The target was an ATP-dependent DNA helicase from an unclassified Caudoviricetes virus, possibly a single domain of it: MNKPQRLILNLKGGDEVRLGGLTLLTVHEVGQPMLKATISAQILKGDEHCIFDHNEDNWKDLESLDSVVVGLGDRLLIGTVEILVASISKRYGEVRLSFQSYDEETAKLLKNLKESLR

The starting design was an 83-residue minibinder: GYEFSIFISPNLNSKIAKKLINKLTKALEKIGELDEEEVEEVIRKAKAAIEKVKKELGLEDIRYEVEEDGDYIDIFLYPKDEQ

Nothing here was measured: both the structures and the effects on binding came from computation.

The site lay along a target strand, where the binder's first strand made backbone hydrogen bonds to Ala86 and Ser87. Beside it, the target offered a largely nonpolar patch around Ile8 and Leu84, and a polar stretch including Arg91, Tyr92, Glu94 and Arg96. The binder's first helix rested against the target's Phe52, His54 and Leu72. Each round mutated the parent, meaning the best binder so far.

## Round 1: F7K

F7K, in the binder's first strand, was predicted to be severely damaging. Phe7 had lain against the target's Ile8, Leu84, Ala86 and Ser98, whereas the lysine variant could not be placed reliably. Burying a charge in that patch was probably costly.

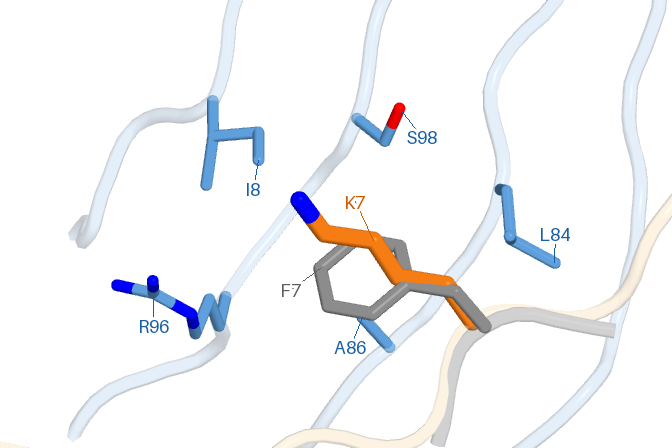
F7K on the parent's pose near target Ile8, Leu84 and Ala86, with the old side chain gray, the new one orange and target residues blue. In every panel, a dashed line is a polar contact in that particular model; the text goes by what most predictions agree on, which may be fewer bonds.

## Round 2: F7Y

F7Y was also predicted to do heavy damage. Tyrosine added only a hydroxyl, yet the binding mode became uncertain. Perhaps the patch had no room for a longer ring with a polar tip.

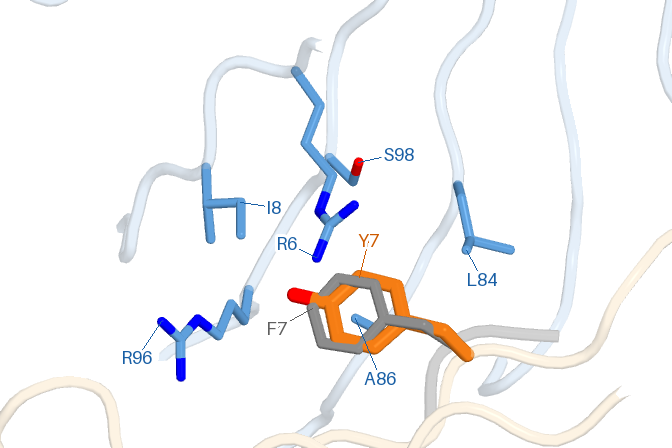
F7Y among target Ile8, Leu84, Ala86 and Ser98.

## Round 3: K18V and E82P

Together, K18V in the first helix and E82P in the tail were predicted to be damaging. Valine kept the contact with the target's His54 but lost lysine's hydrogen bond to Asn55, while proline gave up Glu82's contact with target Met1. Either loss could have mattered.

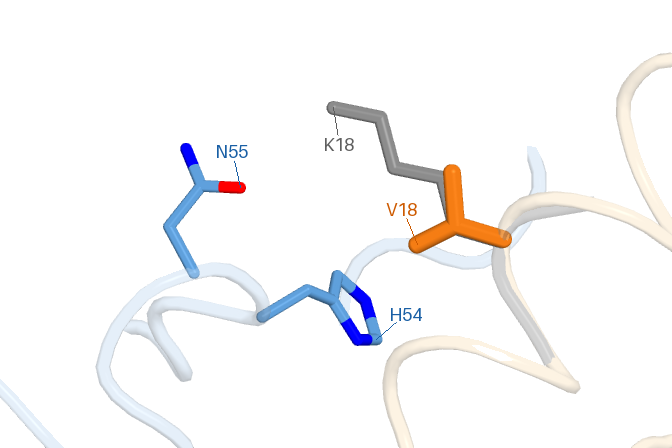
K18V beside target His54 and Asn55.

## Round 4: S5K

For S5K, in the first strand, the prediction was severe damage. Ser5 had touched the target's Ala86 and hydrogen-bonded to its Arg96. Lysine left no convincing complex, plausibly because it crowded a long, positive side chain against that arginine.

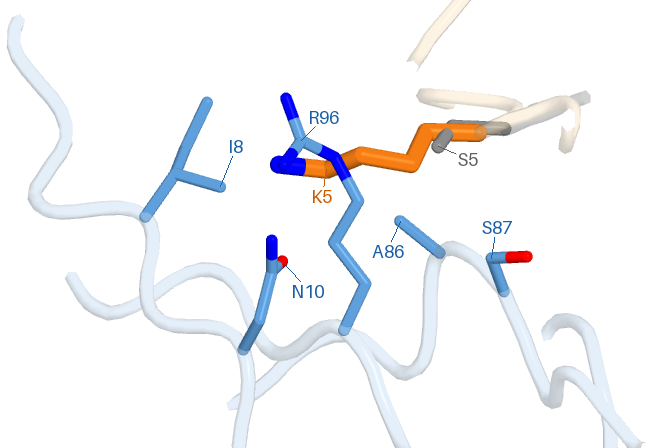
S5K on the parent's pose, near target Ala86 and Arg96.

## Round 5: G1S

G1S, at the binder's N-terminus, was predicted to be damaging. Both residues made the same backbone hydrogen bond to the target's Tyr92, so the contacts offered no explanation.

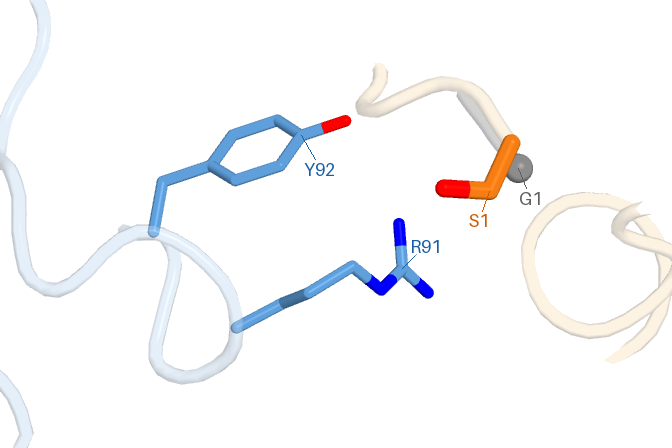
G1S beside target Arg91 and Tyr92.

## Round 6: D74Y and E82T

The pairing of D74Y and E82T was predicted to be highly damaging. Asp74, in the third strand, had formed a salt bridge with the target's Arg96, and binder Glu82 had touched target Met1. The variant had no dependable placement. The missing salt bridge was a likely cause, though not an isolated one.

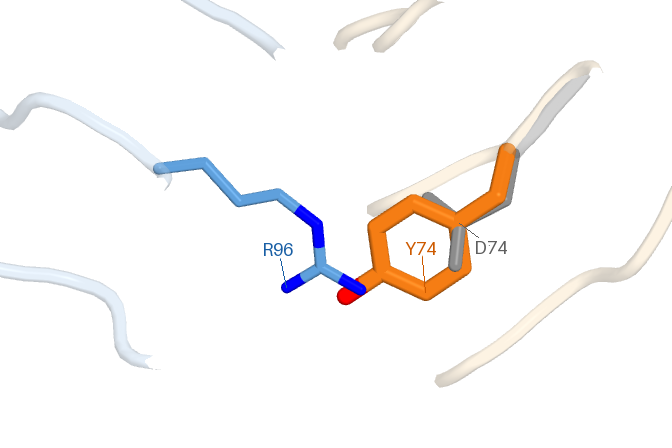
D74Y on the parent's pose, facing target Arg96.

## Round 7: E3K, P10A and E67R

Heavy damage was predicted for E3K, P10A and E67R together. The binder's Glu3 and Glu67, both in strands, had formed salt bridges with target Arg91 and Lys3 respectively, while its loop residue Pro10 only grazed target Arg75. Reversing the charges may have turned attraction into repulsion, but no trustworthy complex emerged to show it.

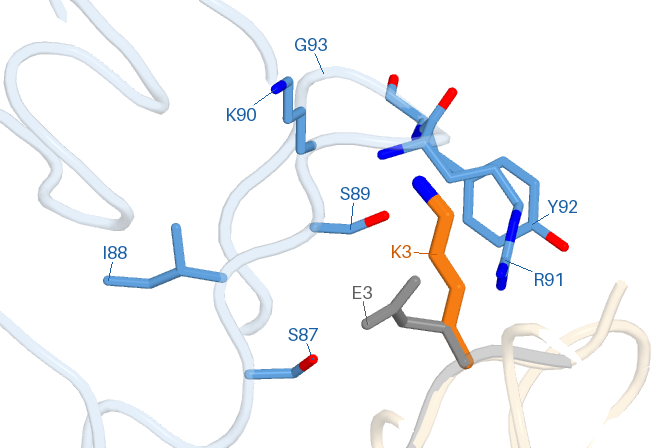
E3K on the parent's pose, near target Ser89, Arg91 and Tyr92.

## Round 8: E3K and Y72K

E3K with Y72K was likewise predicted to be severely damaging. Tyr72, in the third strand, had covered the target's Ser87, Tyr92, Glu94 and Arg96 and hydrogen-bonded to Glu94. The variant's position was unresolved. Losing that ring and adding positive charge near the target's arginines could both have contributed.

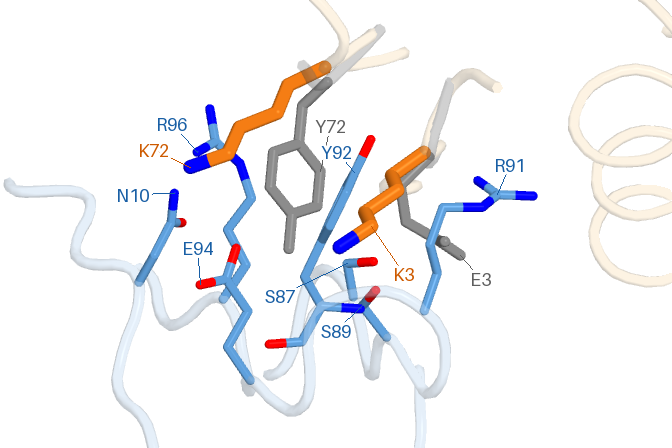
Y72K and E3K on the parent's pose, around target Arg91, Tyr92, Glu94 and Arg96.

## Round 9: D71R

D71R, in the loop before the third strand, was predicted to be advantageous, and it was carried forward. Arginine retained aspartate's contact with the target's Tyr92 and added a salt bridge to Glu94. That bridge may have helped in this parent, although the arginine also neared the target's positive Lys12, and binder Tyr72 lost touch with target Tyr92.

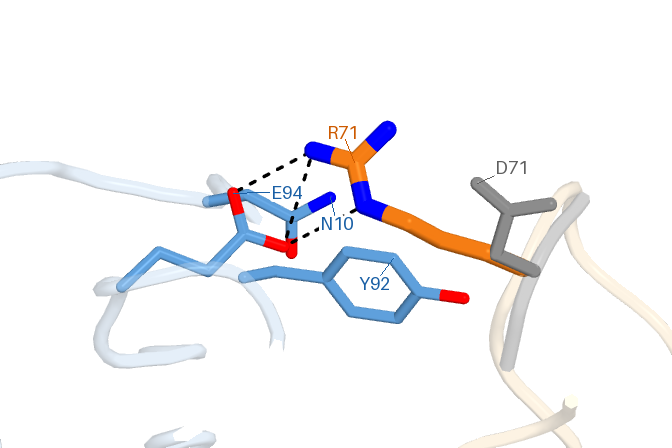
D71R beside target Tyr92 and Glu94.

## Round 10: D74E

Conservative as it looked, D74E was predicted to be very damaging. Glutamate preserved the charge that had paired with the target's Arg96, yet the binder found no well-defined position. This suggested that side-chain length mattered as well as charge.

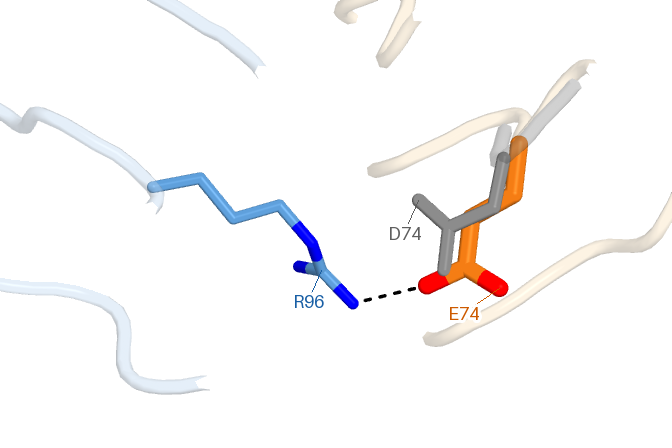
D74E facing target Arg96.

## Round 11: F4W and F7M

F4W and F7M, both in the first strand, were predicted to be advantageous and entered the parent. Trp4 kept the backbone hydrogen bond to the target's Ser87. Met7 stayed against target Ile8 and Ala86, trading Leu84 and Ser98 for Arg96.

Elsewhere, binder Pro10 reached target Pro4 and Tyr102, and binder Asn11 reached target Met1, while the binder's Ser5 and Ser14 left target Ala86 and His54 respectively. A flexible methionine may have let the binder settle differently, but the credit belonged to the pair.

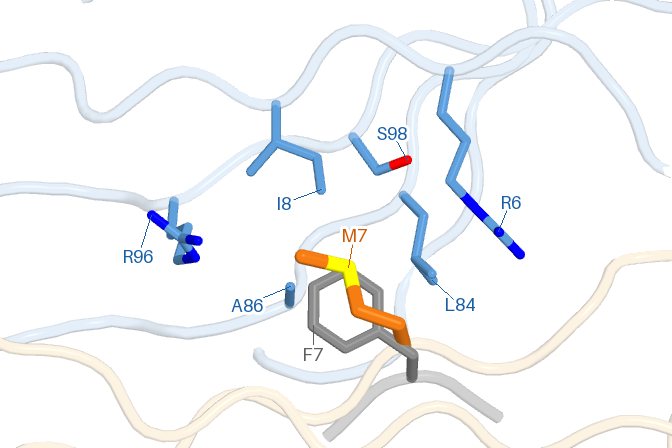
F7M among target Ile8, Leu84, Ala86 and Arg96.

## Round 12: P10A and R71Q

The prediction for P10A with R71Q was severe damage. Pro10 had by then nestled against the target's Pro4, Gln100 and Tyr102, and Arg71 had bridged to target Glu94. No credible complex remained. Alanine's smaller surface and greater backbone freedom might have been responsible, but glutamine's share was unknown.

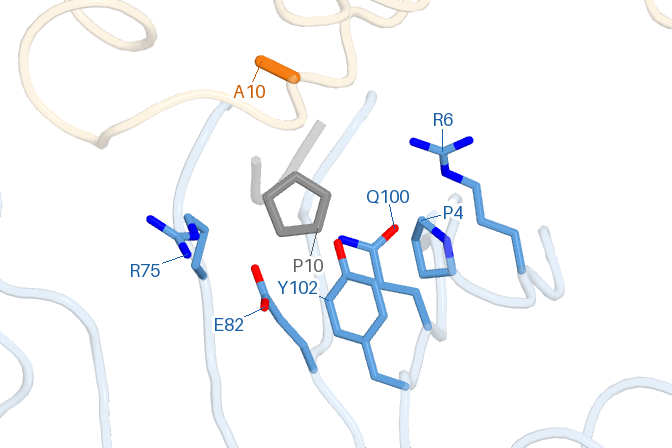
P10A on the parent's pose, near target Pro4, Gln100 and Tyr102.

## Round 13: R71D

The reversal R71D was predicted to be tolerated, with essentially no change, so the parent kept arginine. Aspartate still touched the target's Tyr92 but lost the bridge to Glu94, and the binder's Pro10 and Asn11 also shed contacts. Apparently that bridge was dispensable in this background.

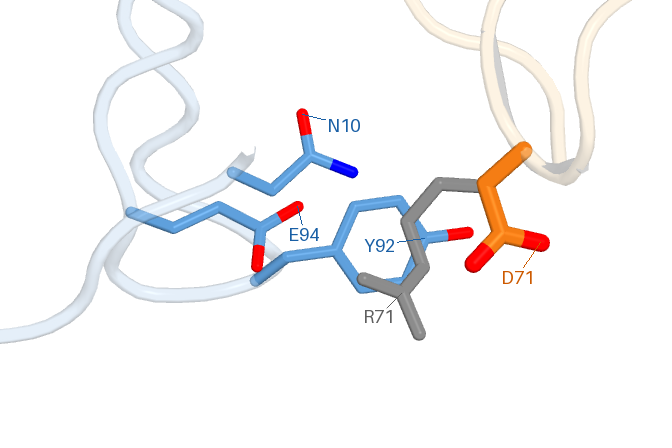
R71D beside target Tyr92 and Glu94.

## Round 14: E3D and E82G

E3D combined with E82G was predicted to be strongly damaging. Asp3 still hydrogen-bonded to the target's Ser89 but lacked glutamate's close fit against Ser89 and Tyr92. Glycine abandoned the contact with target Lys3, and the binder's Pro10 and Asn11 loosened from the target's N-terminus. Shortening both side chains may have weakened opposite ends of the interface.

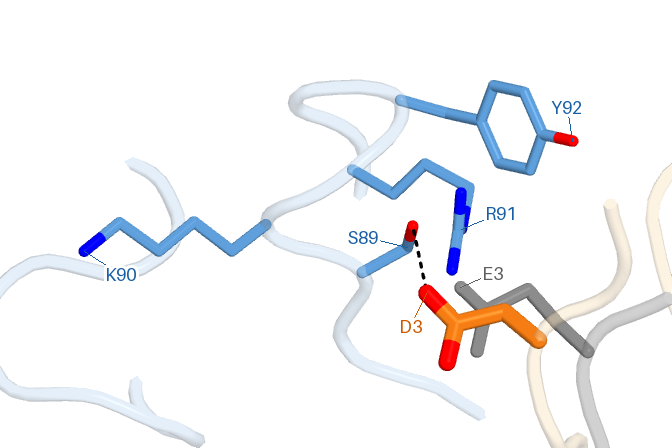
E3D near target Ser89, Arg91 and Tyr92.

## Round 15: M7H and K18T

M7H and K18T were predicted to be tolerated, and with no real gain the parent stood. His7 held the target's Ile8 and Ala86 but not Arg96, while Thr18 stayed against target His54 and added a hydrogen bond to it. Position 7 seemed able to accept a compact polar ring, unless the threonine masked a cost.

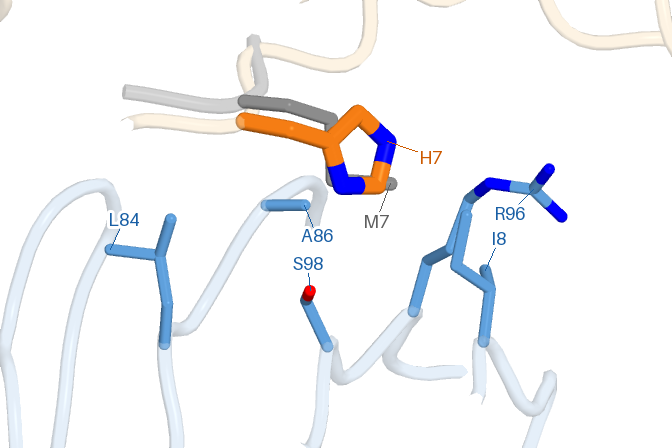
M7H near target Ile8, Ala86 and Arg96.

## Round 16: E82Q and Q83D

At the C-terminus, E82Q and Q83D were predicted to be damaging. The binder's Glu82 had touched target Lys3, and its Gln83 backbone had hydrogen-bonded to target Met1. Neither replacement held a lasting contact, and binder Asp81 lost its backbone bond to Met1 too. Although binder Met7 gained target Leu84, the detached tail probably mattered more.

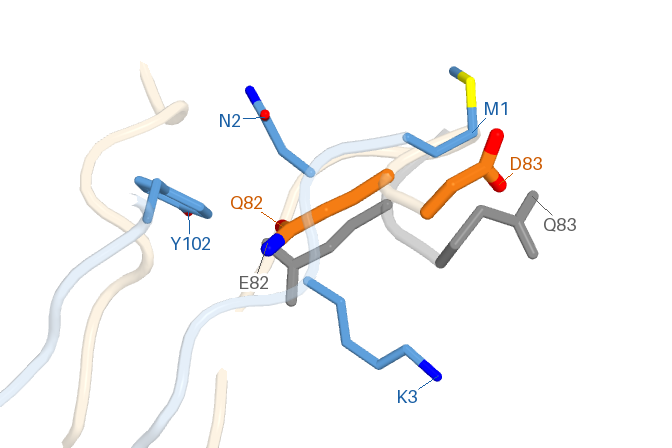
E82Q and Q83D near target Met1 and Lys3.

## Round 17: M7I, I8T and E36L

M7I, I8T and E36L were predicted to be advantageous, and all three were kept. Ile7 left the target's Arg96 but fitted against Arg6, Ile8, Leu84, Ala86 and Ser98, as might suit a branched, strand-favoring residue. The binder's Ile8 had only brushed target Leu84 and Gln100, whereas Thr8 made a backbone hydrogen bond to Gln100. Binder Pro10 also gained target Glu82.

Loop position 36 had no persistent target contact before or after. The first strand was thus the likelier source of the gain, though no mutation was tested alone.

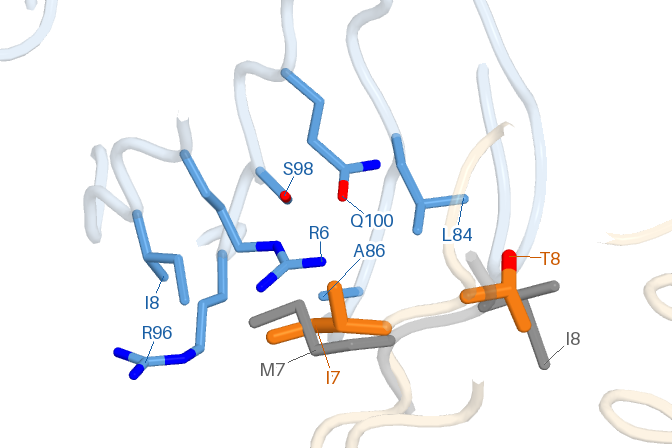
M7I and I8T near target Arg6, Ile8, Leu84 and Gln100.

## Round 18: N11L and D81G

Two loop mutations, N11L and D81G, were predicted to be advantageous and gave the next parent. Leu11 gave up asparagine's hydrogen bonds to the target's Asn2 and Tyr102, and lay against Met1 and Tyr102, surfaces plausibly suited to a nonpolar side chain. Gly81 preserved the backbone bond to target Met1.

The binder's Glu65 formed a salt bridge with target Lys3 and its Glu82 hydrogen-bonded to target Tyr102, while its Pro10 and Pro79 each lost a contact. The two mutations' contributions could not be separated.

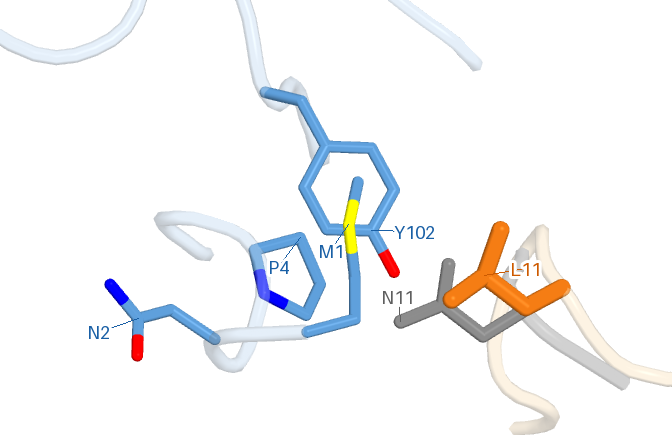
N11L near target Met1, Asn2 and Tyr102.

## Round 19: D74L

D74L was predicted to be severely damaging. Leucine resembled aspartate in shape but could not form the salt bridge to the target's Arg96, and the complex became uncertain. Taken with D74E, this suggested a need for both negative charge and short reach.

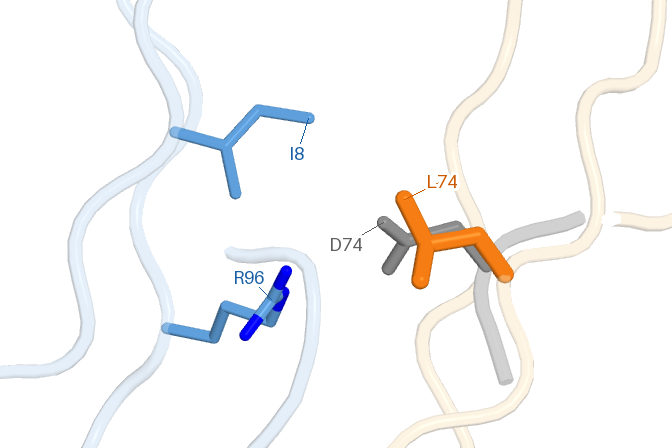
D74L near target Ile8 and Arg96.

## What the target wanted

The best design came from round 18 and carried F4W, F7I, I8T, N11L, E36L, D71R and D81G. It was predicted to be far better than the start, with a confidently modelled interface.

Its sequence was: GYEWSIITSPLLNSKIAKKLINKLTKALEKIGELDLEEVEEVIRKAKAAIEKVKKELGLEDIRYEVEEDGRYIDIFLYPKGEQ

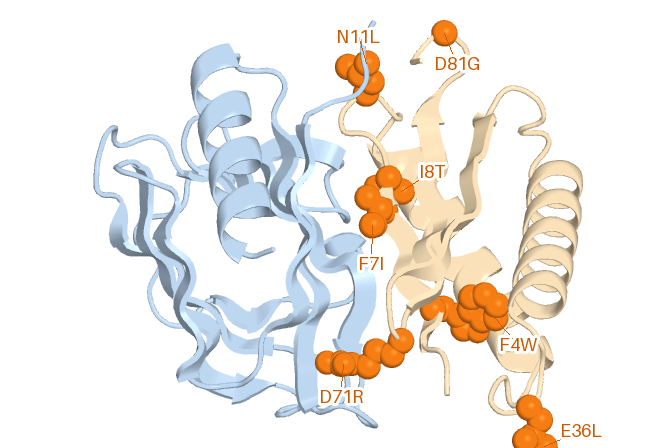
The final complex, with the target pale blue, the binder pale orange and side chains that differ from the start as orange spheres.

The predictions favored a first strand bonded through its backbone to the target's Ala86, Ser87 and Gln100, with a medium-sized nonpolar residue at binder position 7. Around the target's Arg96, they favored the binder's small Ser5, aromatic Tyr72 and, especially, the short, acidic Asp74. Binder Glu3 suited target Ser89, Arg91 and Tyr92, while position 71 accepted either charge in the later background.

At the other end, the favored design set Pro10 and a nonpolar Leu11 against the target's Tyr102, with the binder's tail, including Glu82, holding the target's N-terminus. Much of this support came from combined mutations. The predictions argued against lysine or tyrosine at binder position 7, positive charge at 3 or 5, replacing Gly1 with serine, loosening the tail, and any of the tested substitutes for Asp74.